# Tuning a minibinder against a bacterial PIN domain nuclease

Target, a bacterial PIN domain nuclease: MRLLLDTHVVLWWQTDDRRLGREARQAIATADIVWVSAVSGWEASIKAARGRLRLDEKFRILVAVDQFTELPVSLTHTERLLDLPPHHADPFDRLLVAQALVEKATLVTHDRAIEPYGAPVIWT

Starting binder, 92 residues: SSLREMLSYLGEASRLAMESTDGEVIEAILKEVMARYSAEEIKSVLRSANGSERRAIRNSYKLMFKAGRKYGVDVSSRKAEVYAIFAEVNNQ

The site on the target combines helical residues (W13 to T15, I28 to T30, I61 and A64 to D66) with a strand carrying V34 and loops carrying D16, A31, Q67 and F68. The starting binder meets it with two helices. Helix 4 presents S52, R54, R55, R58, K62 and K66, while helix 5 presents Y83, F86 and N90.

All structures and binding effects here are inferred by computation, not observed in experiments. Mutations are always in the binder, and each variant is compared with the baseline, the best design up to that point.

## 1. R54->H + Y83->Q + F86->A

This variant comes out behind in the prediction. On helix 5, Y83 hydrogen-bonds to target Q14, and both Y83 and F86 rest against target V65; their smaller replacements hardly reach the surface. H54 gains a hydrogen bond to the backbone of target V65, and the whole binder shifts. Lost aromatic packing is a plausible cause, though the three mutations cannot be judged separately. The starting design remains the baseline.

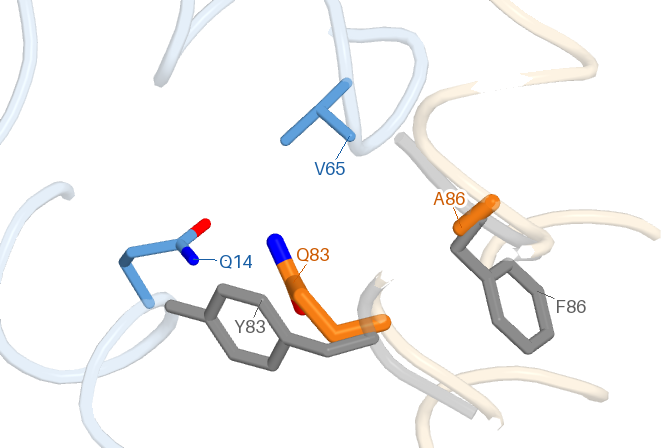
Y83->Q and F86->A near target Q14 and V65, with the old binder overlaid on the new pose, old side chains in gray, new ones in orange and target residues in blue. The close-ups each come from a single predicted structure, whose polar contacts are dashed; the text goes by what most predictions agree on, which may be fewer bonds.

## 2. F86->H

F86->H alone is predicted to be severely damaging. F86 lies against target V65 and Q67, but with histidine the model cannot place the binder reliably, so there are no new contacts to interpret. A polar ring probably makes a poor partner for the nonpolar valine. The mutation is dropped.

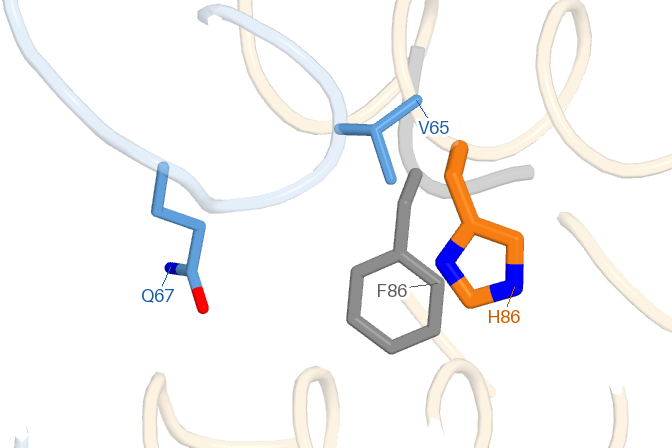
F86->H beside target V65 and Q67.

## 3. R58->A

With R58->A, the design is far more likely to bind, by the model. R58, on helix 4, contacts target V65 and forms a salt bridge with target D66, whereas alanine only grazes them. The binder also loses Y83's hydrogen bond to target Q14 and F86's packing against target Q67.

These losses do not explain the gain. Perhaps the long arginine crowds the interface, or costs more to strip of water than its salt bridge repays. A58 enters the baseline.

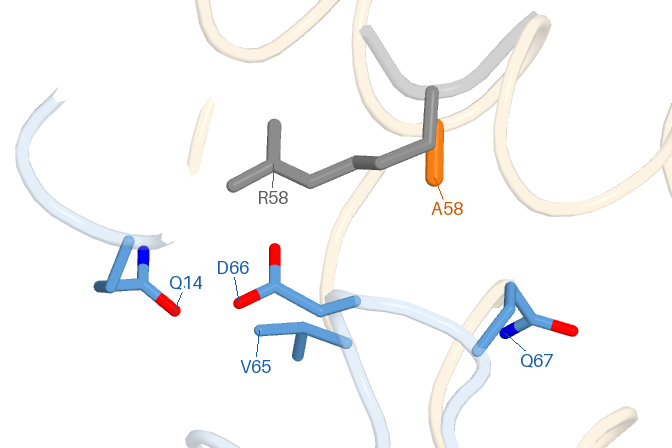
R58->A with target Q14, V65, D66 and Q67.

## 4. M18->Q + R54->K + K66->Y

The combination is inferior by the score. Binder K66 makes a salt bridge with target D16 and a hydrogen bond to its backbone; tyrosine trades these for packing against target T15. K54 still touches target Q67 but lacks the hydrogen bond that R54 makes in this baseline, and position 18 stays marginal. Binder N90 also loses its bond to the backbone of target F68. The missing polar contacts may contribute, and none of the mutations is kept.

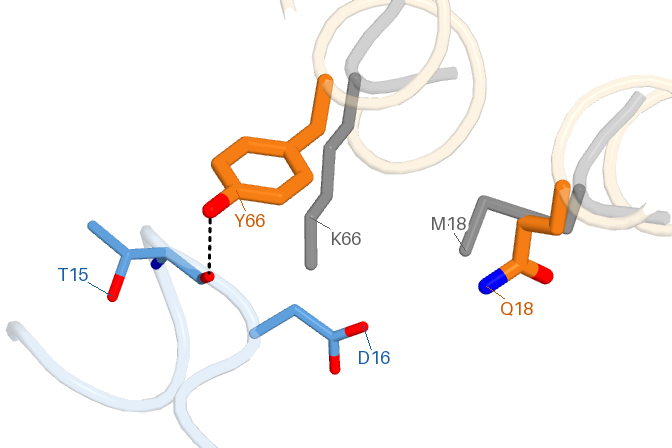
K66->Y and M18->Q near target T15 and D16.

## 5. F86->L

F86->L is predicted to be advantageous. Leucine preserves both the packing against target V65 and the backbone hydrogen bond to target Q67, while binder Y83 regains its bond to target Q14. The position evidently needs no aromatic ring, and a smaller hydrophobic group may let helix 5 settle more comfortably. L86 is carried forward with A58.

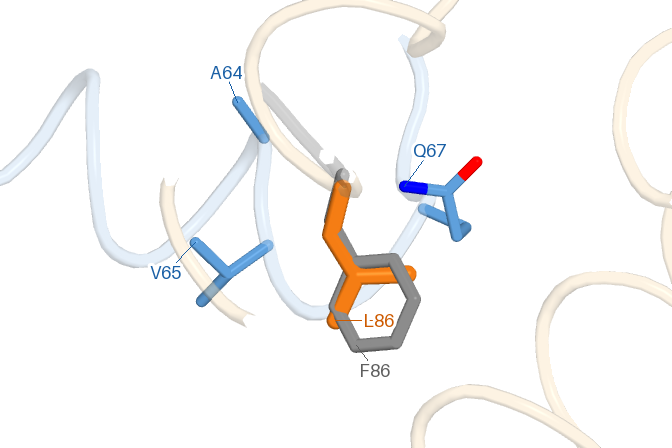
F86->L beside target A64, V65 and Q67.

## 6. A13->K

The prediction is essentially unchanged by A13->K. This position lies on binder helix 1, where neither alanine nor lysine makes lasting contact with the target, so the added charge presumably has no partner there. The baseline keeps A13.

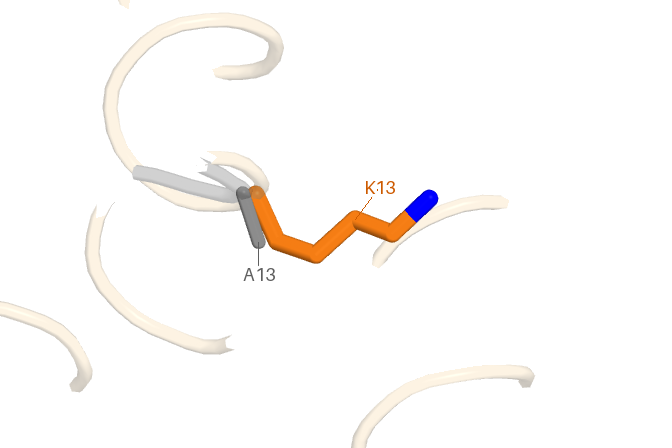
A13->K, with no target residue close enough to be drawn.

## 7. S52->A + K66->L + A87->V

Together these mutations come out ahead in the prediction. A52 sits against target T30, as serine does. L66 gives up lysine's backbone hydrogen bonds and its salt bridge to target D16, and leans on target T15 instead. On helix 5, where A87 scarcely meets the surface, V87 reaches target I61, and neighboring L86 adds packing against target Q67.

Extra nonpolar contact may outweigh the lost polar bonds, but no single mutation can take the credit. All three join the baseline.

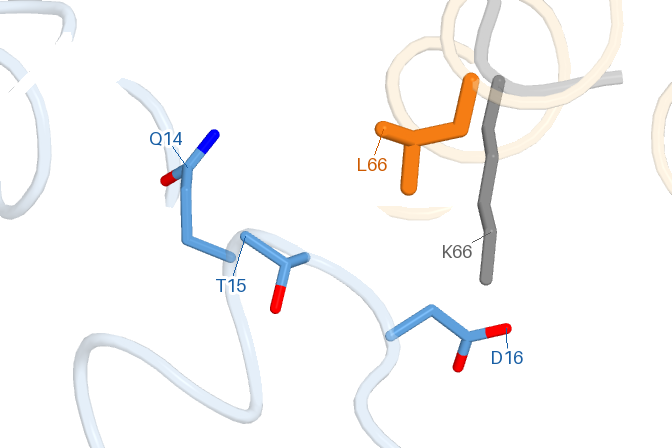
K66->L near target Q14, T15 and D16.

## 8. R54->H + Y83->K + V87->W

This variant is much less likely to bind, by the model. H54 and W87 retain their positions' partners, target Q67 and I61. K83, however, loses tyrosine's hold on target Q14 and V65 and only brushes target E57. Binder L86 and N90 both let go of target Q67, although R55 gains a bond to its backbone. The charge at 83, the bulk at 87 or both may unseat helix 5. The baseline stands.

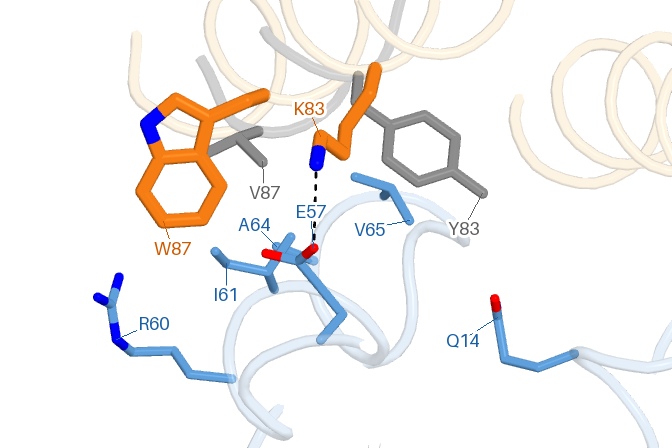
V87->W and Y83->K among target Q14, E57, R60, I61, A64 and V65.

## 9. L66->Y

L66->Y falls behind in the prediction. Both side chains rest on target T15, and binder K62 even gains a salt bridge to target D66, so the contacts offer no clear reason. Tyrosine here is also part of the unfavorable variant 4, consistent with a large ring fitting this spot poorly. Leucine stays.

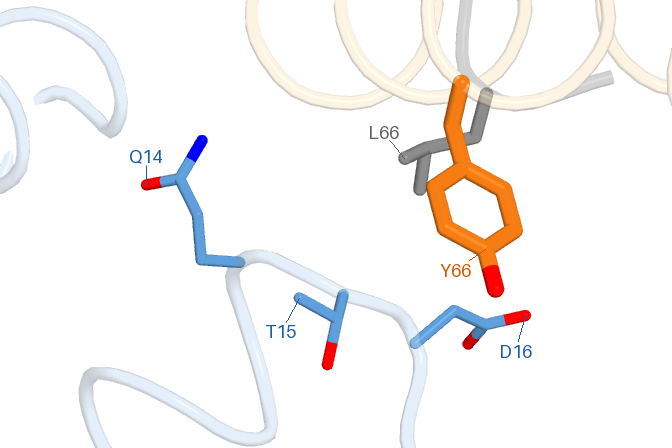
L66->Y beside target Q14, T15 and D16.

## 10. A13->K

On the updated baseline, A13->K is again predicted to be tolerated, with no gain. Neither residue engages the target steadily, which suggests that the intervening mutations leave this part of helix 1 outside the interface. The lysine is not adopted.

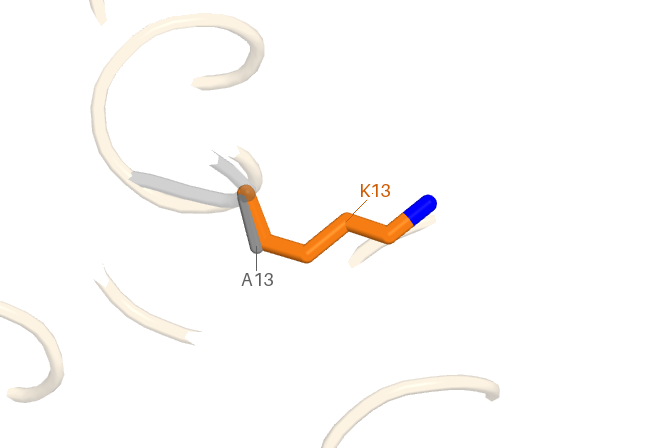
A13->K on the binder, with no target residue within drawing range.

## 11. A52->Y + R54->H + K62->Y

These helix 4 mutations are far inferior by the score. In the baseline, A52 touches target T30, R54 lies against target Q67, and K62 hydrogen-bonds to the backbone of target W13 while contacting Q14 next to it. The variant has no dependable modelled placement. Adding two bulky rings and removing the lysine's bond could each disrupt docking, but their effects are not separated. The set is discarded.

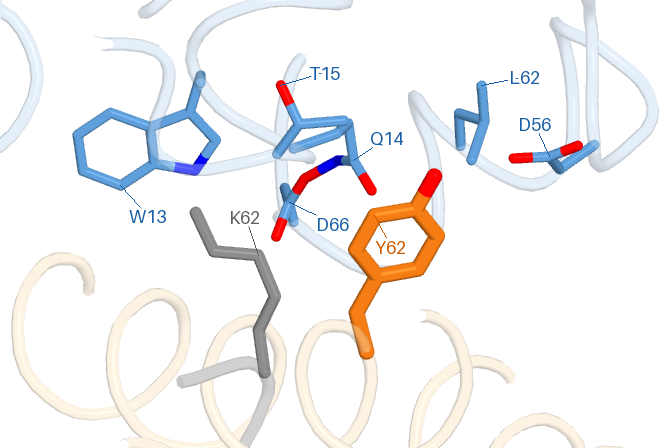
K62->Y with target W13, Q14, T15, D56, L62 and D66.

## 12. R55->F

R55->F is predicted to be highly damaging. Arginine hydrogen-bonds to the backbones of target I28 and A31 while lying against target V34, Q67 and F68. Phenylalanine keeps that packing and adds contact with target A31, but it cannot donate hydrogen bonds. Because the packing survives in this single mutation, the backbone bonds are the likely source of arginine's value. R55 is retained.

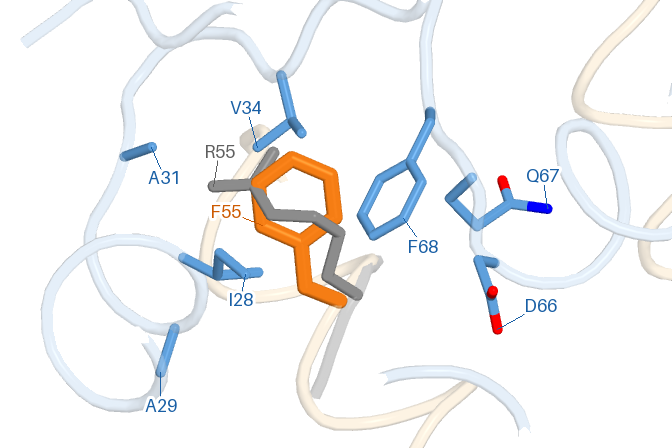
R55->F amid target I28, A31, V34, Q67 and F68.

## 13. R4->E + S44->A + E81->K

This trio comes out level with the baseline in the prediction. The positions lie on binder helices 1, 3 and 5, and none has a persistent target contact before or after. Even two charge reversals seem to matter little away from the interface. None is carried forward.

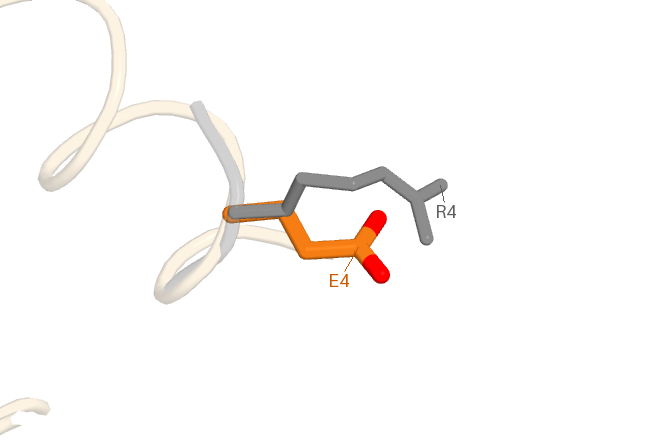
R4->E, with no target residue near enough to appear.

## 14. Y83->W

The model treats Y83->W as tolerated, with no clear advantage. Tryptophan loses the hydrogen bond to target Q14 but still covers target V65 and extends to target E57 and L62. Broader packing may compensate, or the bond may matter less than having a large ring over the valine. The baseline keeps Y83.

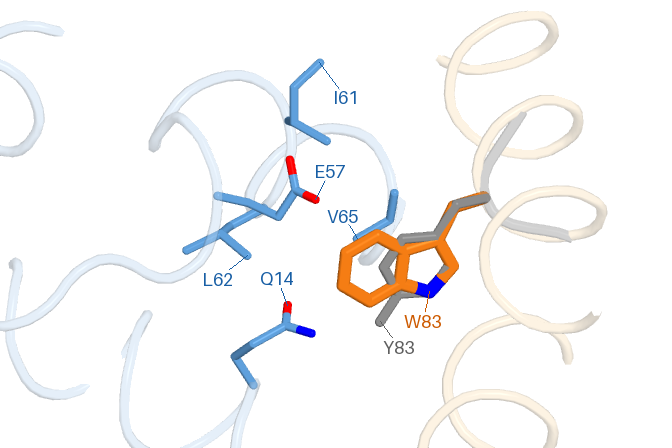
Y83->W with target Q14, E57, I61, L62 and V65.

## 15. A52->I

By the score, A52->I is about equal to the baseline. Isoleucine meets target T30 just as alanine does, and binder A58 picks up contact with target D66. Serine, alanine and isoleucine all reach the same threonine, suggesting a permissive position where added bulk earns little. A52 remains.

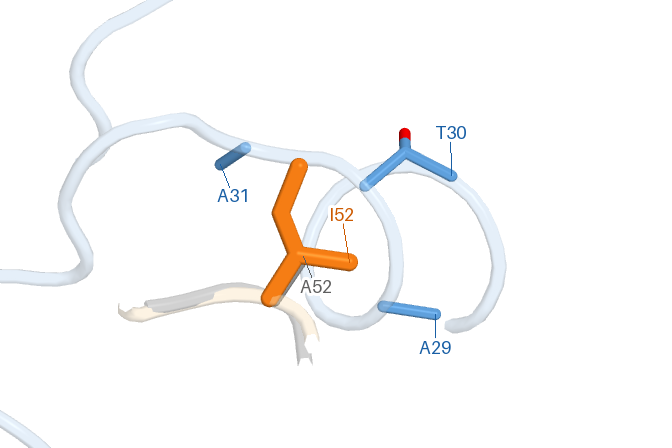
A52->I beside target A29, T30 and A31.

## 16. L86->V

L86->V makes the design less likely to bind, by the model. Valine keeps leucine's contacts with target V65 and Q67, including the backbone hydrogen bond, but binder V87 moves from target I61 to target A64. The shorter side chain, branched close to the backbone, may alter how helix 5 sits, and valine generally favors helices less than leucine does. L86 is kept.

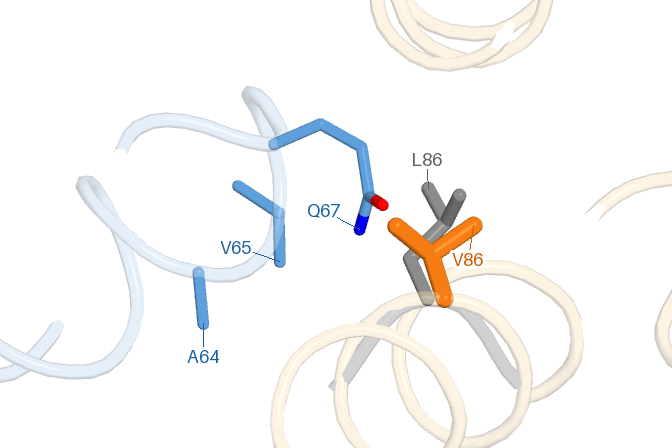
L86->V near target A64, V65 and Q67.

## 17. R69->E

R69->E is predicted to be neutral. Arginine, on helix 4, only skims target D56, and glutamate makes no lasting contact. The nearby opposite charges apparently contribute little, and the baseline is unchanged.

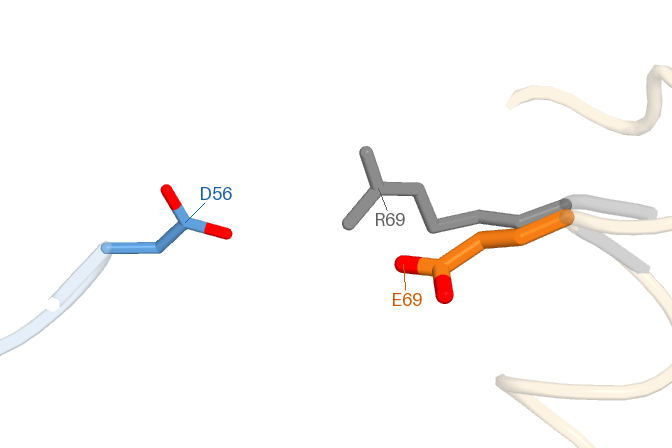
R69->E with target D56.

## The final design and what the target wants

The best design is variant 7, which carries S52->A + R58->A + K66->L + F86->L + A87->V relative to the start. It comes out far ahead of the starting design in the prediction, with a confidently modelled interface.

Final binder: SSLREMLSYLGEASRLAMESTDGEVIEAILKEVMARYSAEEIKSVLRSANGAERRAIANSYKLMFLAGRKYGVDVSSRKAEVYAILVEVNNQ

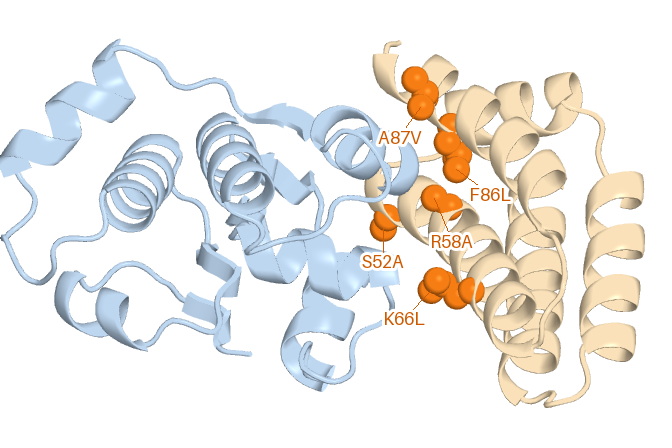
The whole final complex, with the target in pale blue, the binder in pale orange and side chains that differ from the start as orange spheres.

On binder helix 4, the predictions favor arginine at 55, where it bonds to the backbones of target I28 and A31. They favor small alanine over arginine at 58, despite the lost salt bridge, and leucine over tyrosine at 66, against target T15. Position 52 accepts alanine or isoleucine. The final model also places R54 on target Q67, N59 and K62 on target W13, and L63 on target D16, though no variant tests these individually.

On helix 5, the predictions favor hydrophobic cover for target V65, with tyrosine or tryptophan at 83 and leucine at 86. V87 extends that cover to target I61, although its support comes only from a combined variant, and N90 lies against target A64 and Q67. The positions tested outside the interface make little difference.

The predictions argue against phenylalanine at 55, histidine or valine at 86, and tyrosine at 66. They also disfavor the combinations that put glutamine or lysine at 83, or tyrosines at 52 and 62, all of which include H54. Overall, they favor a binder that keeps its arginine bonded to the target backbone and supplies well-sized nonpolar side chains across the rest of the site.